Mutating a minibinder against a Chloroflexota STAS/SEC14 domain-containing protein

The target is a STAS/SEC14 domain-containing protein from Chloroflexota.

Target sequence: MTHSLEKRPDGFLYSRFVGTIDEAAIEEFKANVAVYLPEATPDSPLHFIADASDEGSWEFGARQAFTKYFDDQRLGHVAVISASRFTRVVSTFMVKATGRGDTVRFFETEQEAVAWLQQSTQ

Starting binder sequence: NKSNKNDRKVLYLLFKAIVKQFGIPMSEEQIRKRFKKVMEELGEDAEILEKQVEKALKKMEKKIKKLGGNDEPIDALLEKLFALLEELAAQ

All structures and binding effects here are computed predictions, which only experiments could confirm.

1. The mutation is glutamate 79 to aspartate, in binder helix 4, where the glutamate rests against target Phe60. It appears to have no real effect on predicted binding, and the starting design remains the incumbent. The shorter Asp79 makes no lasting target contact, and binder Phe82 and Leu14 lose target Phe60 and Phe93, respectively. These contacts seem dispensable.

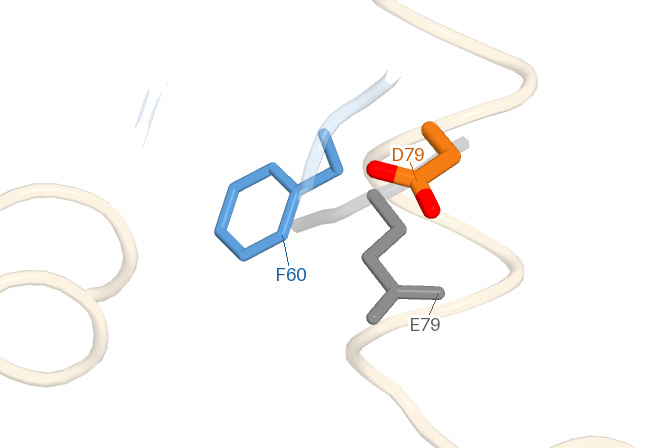
Glutamate 79 to aspartate beside target Phe60, with the old side chain gray, the new one orange and target residues blue. Dashes in these pictures mark polar contacts in a single prediction; the discussion ignores those that don't recur across predictions.

2. The mutation is phenylalanine 15 to glycine, in binder helix 1, where the ring lies against target Phe93 and Ala97. The predicted effect on binding is strongly negative, and the incumbent stays. The mutant cannot be placed reliably on the target, so its contacts are unknown. Removing the ring probably leaves a hydrophobic cavity, and glycine may also loosen the helix.

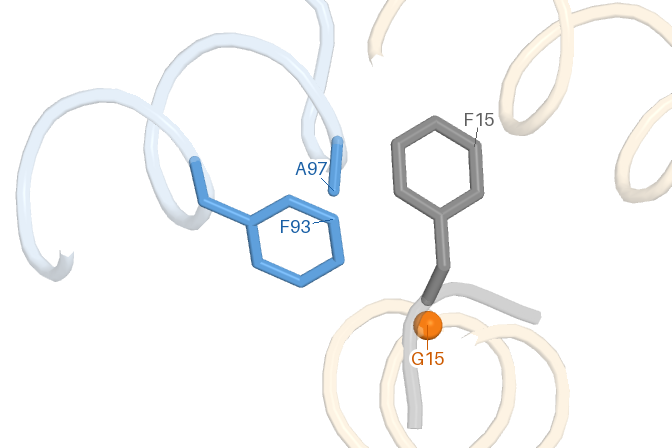
Phenylalanine 15 to glycine, with target Phe93 and Ala97.

3. This mutant changes phenylalanine 22 to arginine in binder helix 1, replacing a ring that touches target Phe60, Gln64, Thr67 and Thr98. Computed verdict: destabilizing for binding, so it is not kept. Arg22 retains target Thr67 and Thr98, hydrogen-bonds to the latter's backbone and forms a salt bridge with target Asp71. However, it leaves target Phe60 and Gln64 and sits near the positive target Arg100. Repulsion and lost aromatic packing likely outweigh the new polar bonds.

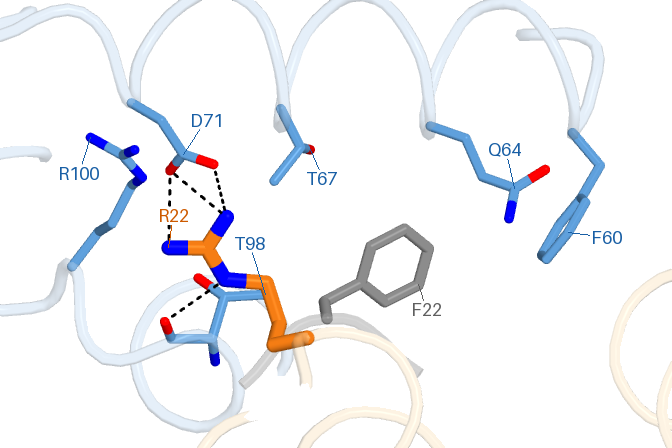
Phenylalanine 22 to arginine, with target Phe60, Gln64, Thr67, Asp71, Thr98 and Arg100.

4. The mutation is isoleucine 18 to tryptophan, at a binder helix 1 position touching target Met94 and Ala97. Built from the incumbent, the mutant is predicted to bind about equally well and is not adopted. Trp18 contacts target Arg63 and Met94 and hydrogen-bonds to the Met94 backbone, while binder Arg34 picks up target Ala97. These gains may be offset as binder Leu14 and Phe82 lose target Phe93 and Phe60.

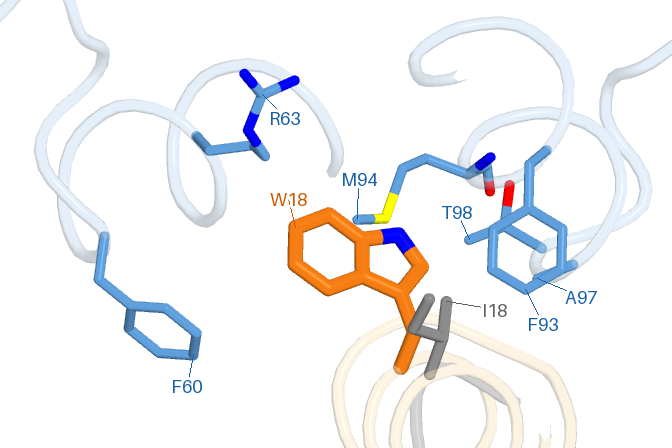
Isoleucine 18 to tryptophan, with target Phe60, Arg63, Phe93, Met94, Ala97 and Thr98.

5. The mutation is glutamate 29 to lysine, in binder helix 2, where the glutamate has no persistent target partner. It appears to improve predicted binding, and this mutant becomes the incumbent. Lys29 has no persistent partner either. Binder Ile18 gains target Phe93 as binder Leu11 loses it, and binder Ile48 loses target Val89. The contacts do not explain the gain; the charge reversal may act through the binder's own fold or longer-range electrostatics.

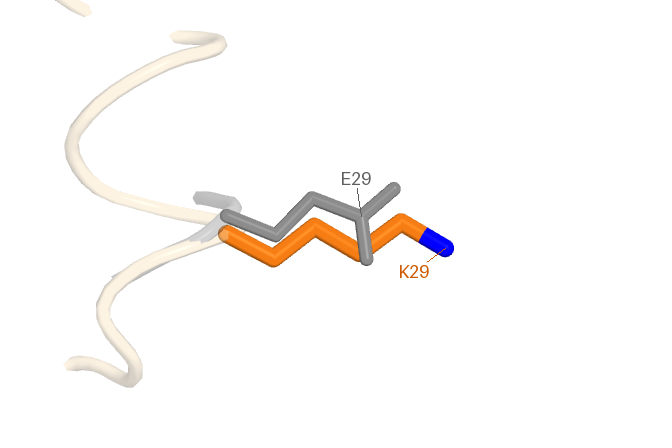
Glutamate 29 to lysine, with no target residue near enough to draw.

6. This mutant changes phenylalanine 15 to tyrosine, adding a hydroxyl to the binder ring that meets target Phe93 and Ala97. The modelled effect on binding is strongly negative, and the incumbent stands. Tyr15 keeps both partners, but binder Ile18 and Met39 lose target Phe93, and binder Arg34 loses its hydrogen bond to the target Ala97 backbone. Despite some contacts gained elsewhere, the hydroxyl probably fits poorly in this nonpolar cluster, where it would have to shed water.

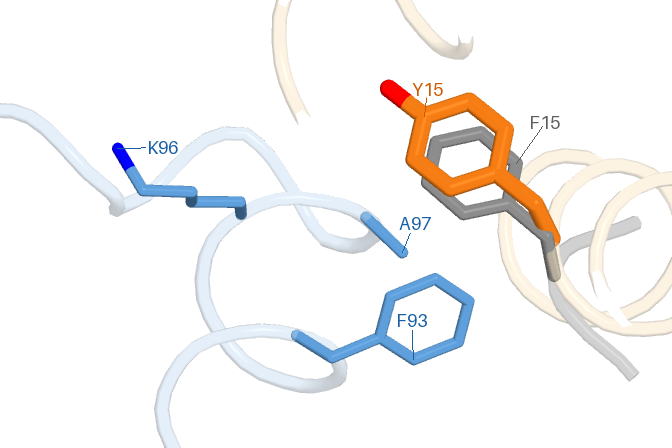
Phenylalanine 15 to tyrosine, with target Phe93, Lys96 and Ala97.

7. The mutation is isoleucine 18 to leucine, at a binder position that now touches target Phe93, Met94 and Ala97. Predicted verdict: destabilizing for binding, and the incumbent stays. Leu18 touches the same residues, so the contacts offer no explanation. Moving the side chain's branch point may make the fit less snug.

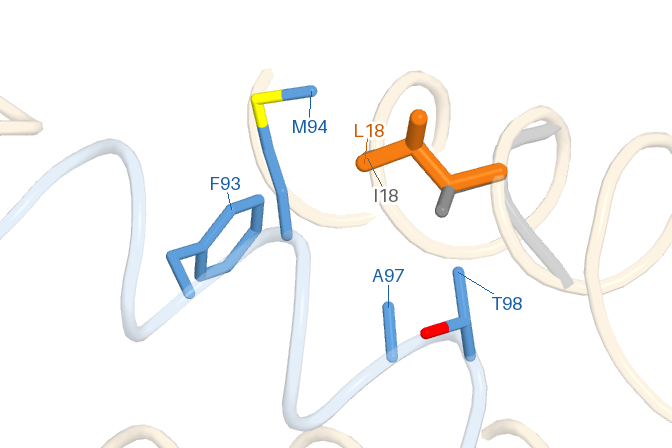
Isoleucine 18 to leucine, with target Phe93, Met94, Ala97 and Thr98.

8. The mutation is glutamine 52 to phenylalanine, in binder helix 3, where the glutamine leans on target Phe86. The mutant is expected to bind neither noticeably more strongly nor more weakly than the incumbent, which stays. Phe52 still meets target Phe86, and binder Ile48 regains target Val89, but binder Ala89 loses its packing against target Phe86 and Thr87. The ring seems to trade one set of contacts for another.

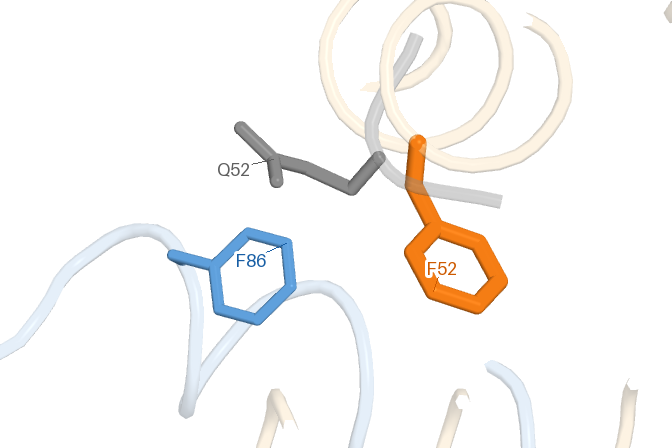
Glutamine 52 to phenylalanine, with target Phe86.

9. This mutant changes valine 19 to alanine in binder helix 1, where the valine sits against target Ala97. The mutation appears to impair predicted binding and is dropped. Ala19 only grazes that residue. Although binder Leu11 and Phe15 gain contacts, binder Ile18 loses target Phe93, and binder Phe22 loses target Thr67 and Thr98. Valine's bulk probably helps seat its neighbours.

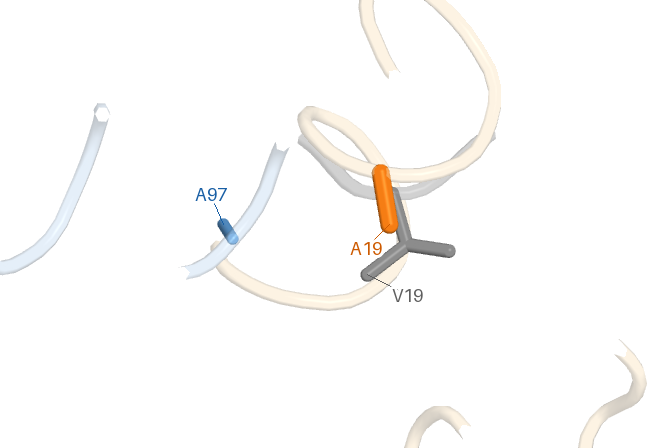
Valine 19 to alanine, with target Ala97.

10. The mutation is isoleucine 18 to threonine, placing a hydroxyl where the binder contacts target Phe93, Met94 and Ala97. The computed effect on binding is negative, so isoleucine stays. Thr18 keeps target Met94 and Ala97 but loses target Phe93, which binder Leu11 picks up. Threonine is likely too small and polar. Taken with leucine and tryptophan, this suggests that both nonpolar bulk and shape matter, with tryptophan perhaps compensating through its hydrogen bond.

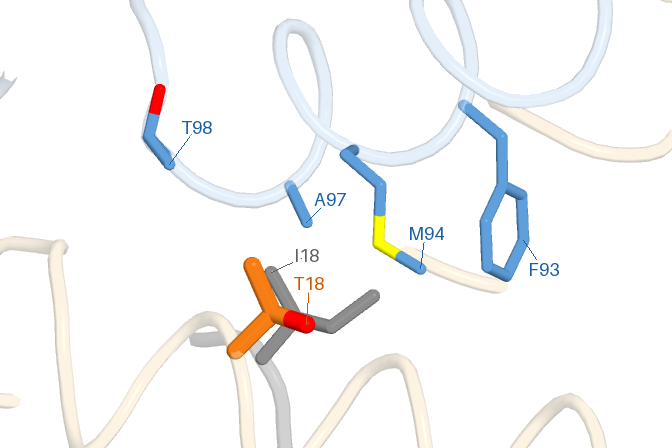
Isoleucine 18 to threonine, with target Phe93, Met94, Ala97 and Thr98.

11. The mutation is leucine 49 to isoleucine, in binder helix 3, where the leucine nestles against target Val90 and Phe93. Modelled verdict: destabilizing for binding, so it is not kept. Ile49 retains both and adds target Val89, while binder Leu11 and Ile48 regain target Phe93 and Val89. Added contacts do not account for a loss; branching next to the backbone may suit this helix site less well.

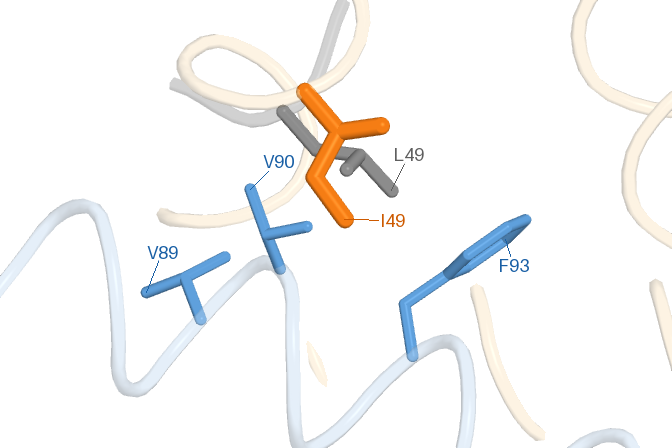
Leucine 49 to isoleucine, with target Val89, Val90 and Phe93.

12. This mutant changes glutamine 52 to leucine, replacing the binder amide beside target Phe86. Built from the incumbent, it is predicted to be the stronger binder and takes over, carrying Lys29 with it. Leu52 only brushes target Phe86 and Val90. Binder Leu11 and Ile48 regain target Phe93 and Val89, and the binder Ala89 backbone hydrogen-bonds to target Thr87. Meanwhile, binder Leu14 and Ile18 lose target Phe93, and binder Val19 loses target Ala97. Since phenylalanine here is neutral, the benefit may come from a smaller nonpolar side chain letting the surrounding interface settle.

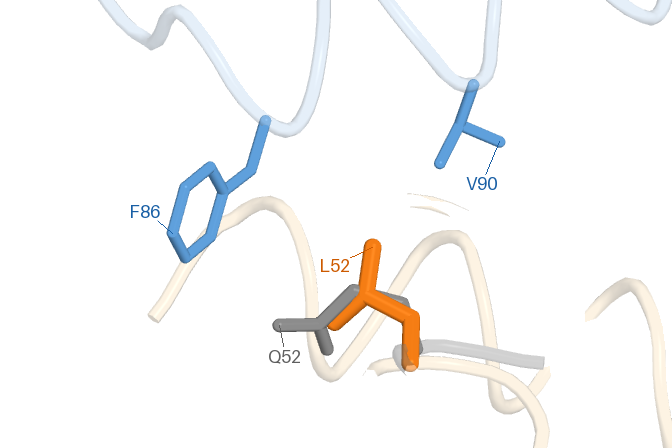
Glutamine 52 to leucine, with target Phe86 and Val90.

13. The mutation is phenylalanine 35 to isoleucine, in binder helix 2, where the ring meets target Phe93. It appears to impair predicted binding severely, and the incumbent stays. Ile35 still reaches target Phe93, but binder Met39 no longer does, and binder Leu49 loses target Val89. A branched aliphatic group probably cannot replace the broad aromatic face that organizes this cluster.

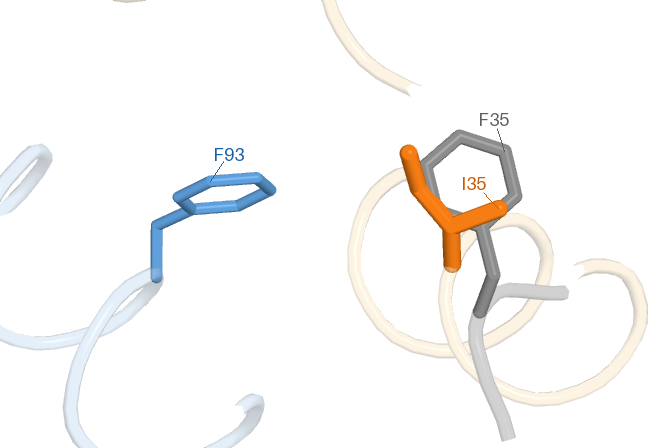
Phenylalanine 35 to isoleucine, with target Phe93.

14. The mutation is glutamate 86 to lysine, in binder helix 4, where the glutamate forms a salt bridge with target Arg63. The expected effect on binding is negative, and glutamate stays. Lys86 loses the bridge and only skims target Trp58 and Val90. Binder Gln21 also loses its backbone hydrogen bond to target Gln64, and binder Phe82 leaves target Val90. Losing the complementary charge is the likely cause.

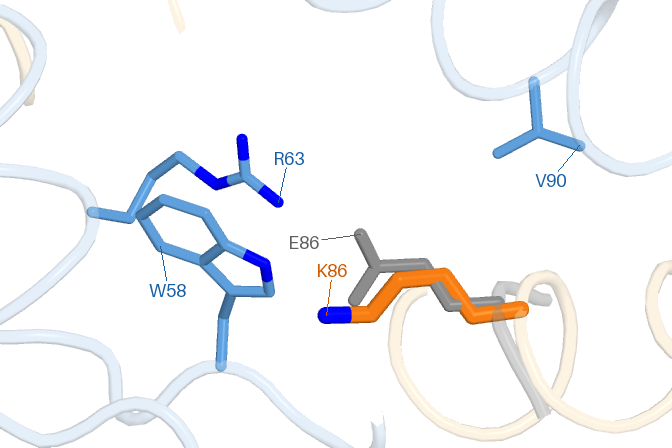
Glutamate 86 to lysine, with target Trp58, Arg63 and Val90.

15. This mutant changes alanine 89 to glycine near the end of binder helix 4. The alanine touches target Phe86, and its backbone hydrogen-bonds to target Ser84 and Thr87. Predicted verdict: destabilizing for binding, so the incumbent stands. Gly89 keeps those bonds, and both it and binder Ala90 add backbone bonds to target Thr87. The contact with target Phe86 disappears, however, and binder Phe82 loses target Val90. The missing methyl and greater flexibility probably cost more than the bonds return.

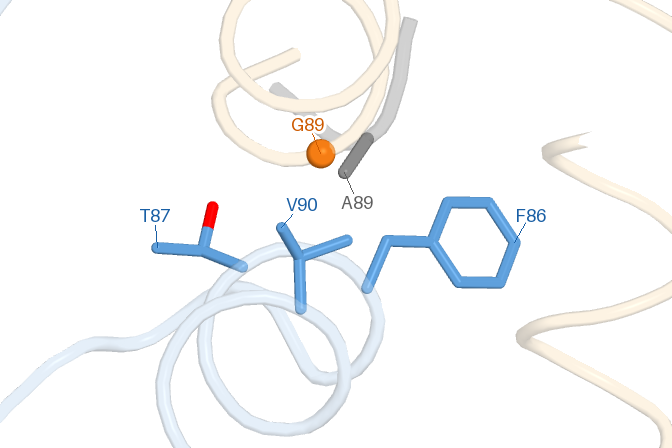
Alanine 89 to glycine, with target Phe86, Thr87 and Val90.

16. The mutation is glutamate 41 to methionine, in binder helix 2, where the glutamate pairs with target Lys96 in a salt bridge. Against the incumbent, this mutant is computed to be the weaker binder and is set aside. Met41 lies along target Thr92 and Lys96, and binder Leu14 regains target Phe93. Nonpolar contact apparently does not make up for the charge pair.

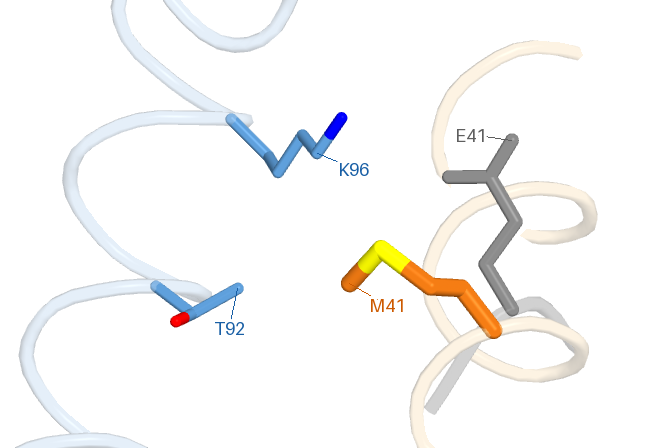
Glutamate 41 to methionine, with target Thr92 and Lys96.

17. The mutation is leucine 49 to isoleucine, now in the binder carrying Leu52, where Leu49 touches target Val89, Val90 and Phe93. It appears to impair predicted binding, and the incumbent stays. Ile49 has the same partners, so the contacts leave the loss unexplained. Agreement with mutant 11 suggests a preference for leucine's shape or its greater helix propensity.

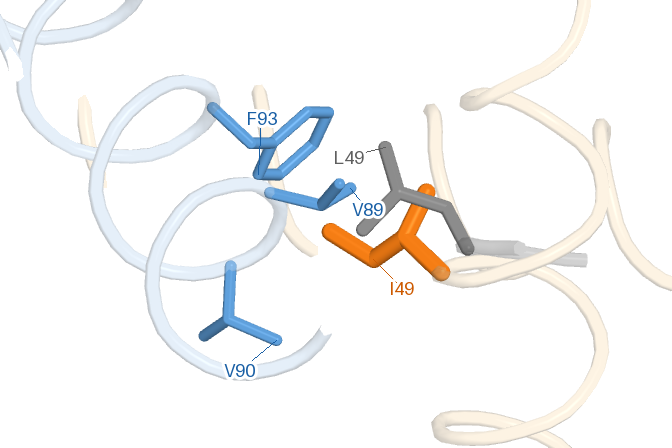
Leucine 49 to isoleucine, shown beside target Val89, Val90 and Phe93.

The best design overall is mutant 12, which combines glutamate 29 to lysine with glutamine 52 to leucine. It is predicted to bind far better than the starting design, and its interface is modelled with confidence.

Final binder sequence: NKSNKNDRKVLYLLFKAIVKQFGIPMSEKQIRKRFKKVMEELGEDAEILEKLVEKALKKMEKKIKKLGGNDEPIDALLEKLFALLEELAAQ

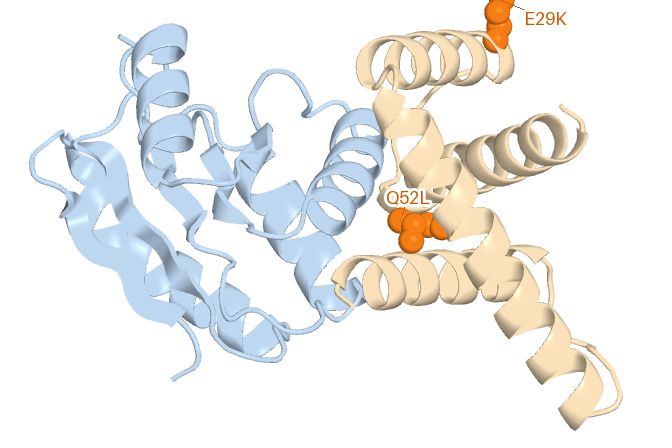
The whole final complex, with the target pale blue, the binder pale orange and the changed binder side chains, Lys29 and Leu52, as orange spheres.

The predictions favor a closely fitted hydrophobic surface around target Phe93 and its neighbours Val89, Val90, Met94 and Ala97. Binder Phe15 and Phe35 are the most sensitive positions tested, and both favor a plain aromatic ring. Around them, the binder does best with phenylalanine at 22, valine at 19, leucine at 49 and isoleucine at 18, where tryptophan is also tolerated. Near target Phe86, the models prefer binder Leu52 and Ala89. Binder Lys29 is favored too, though it makes no lasting target contact.

Around this patch, the predictions favor acidic binder residues facing the target's positive charges: Glu41 opposite target Lys96 and Glu86 opposite target Arg63. Binder Asp45 pairs similarly with target Arg85 but is untested. They argue against removing the tested charge pairs, placing a positive charge near target Arg100, adding hydroxyls to the hydrophobic cluster, trimming its side chains, putting glycine at helical contact sites, or treating leucine and isoleucine as interchangeable.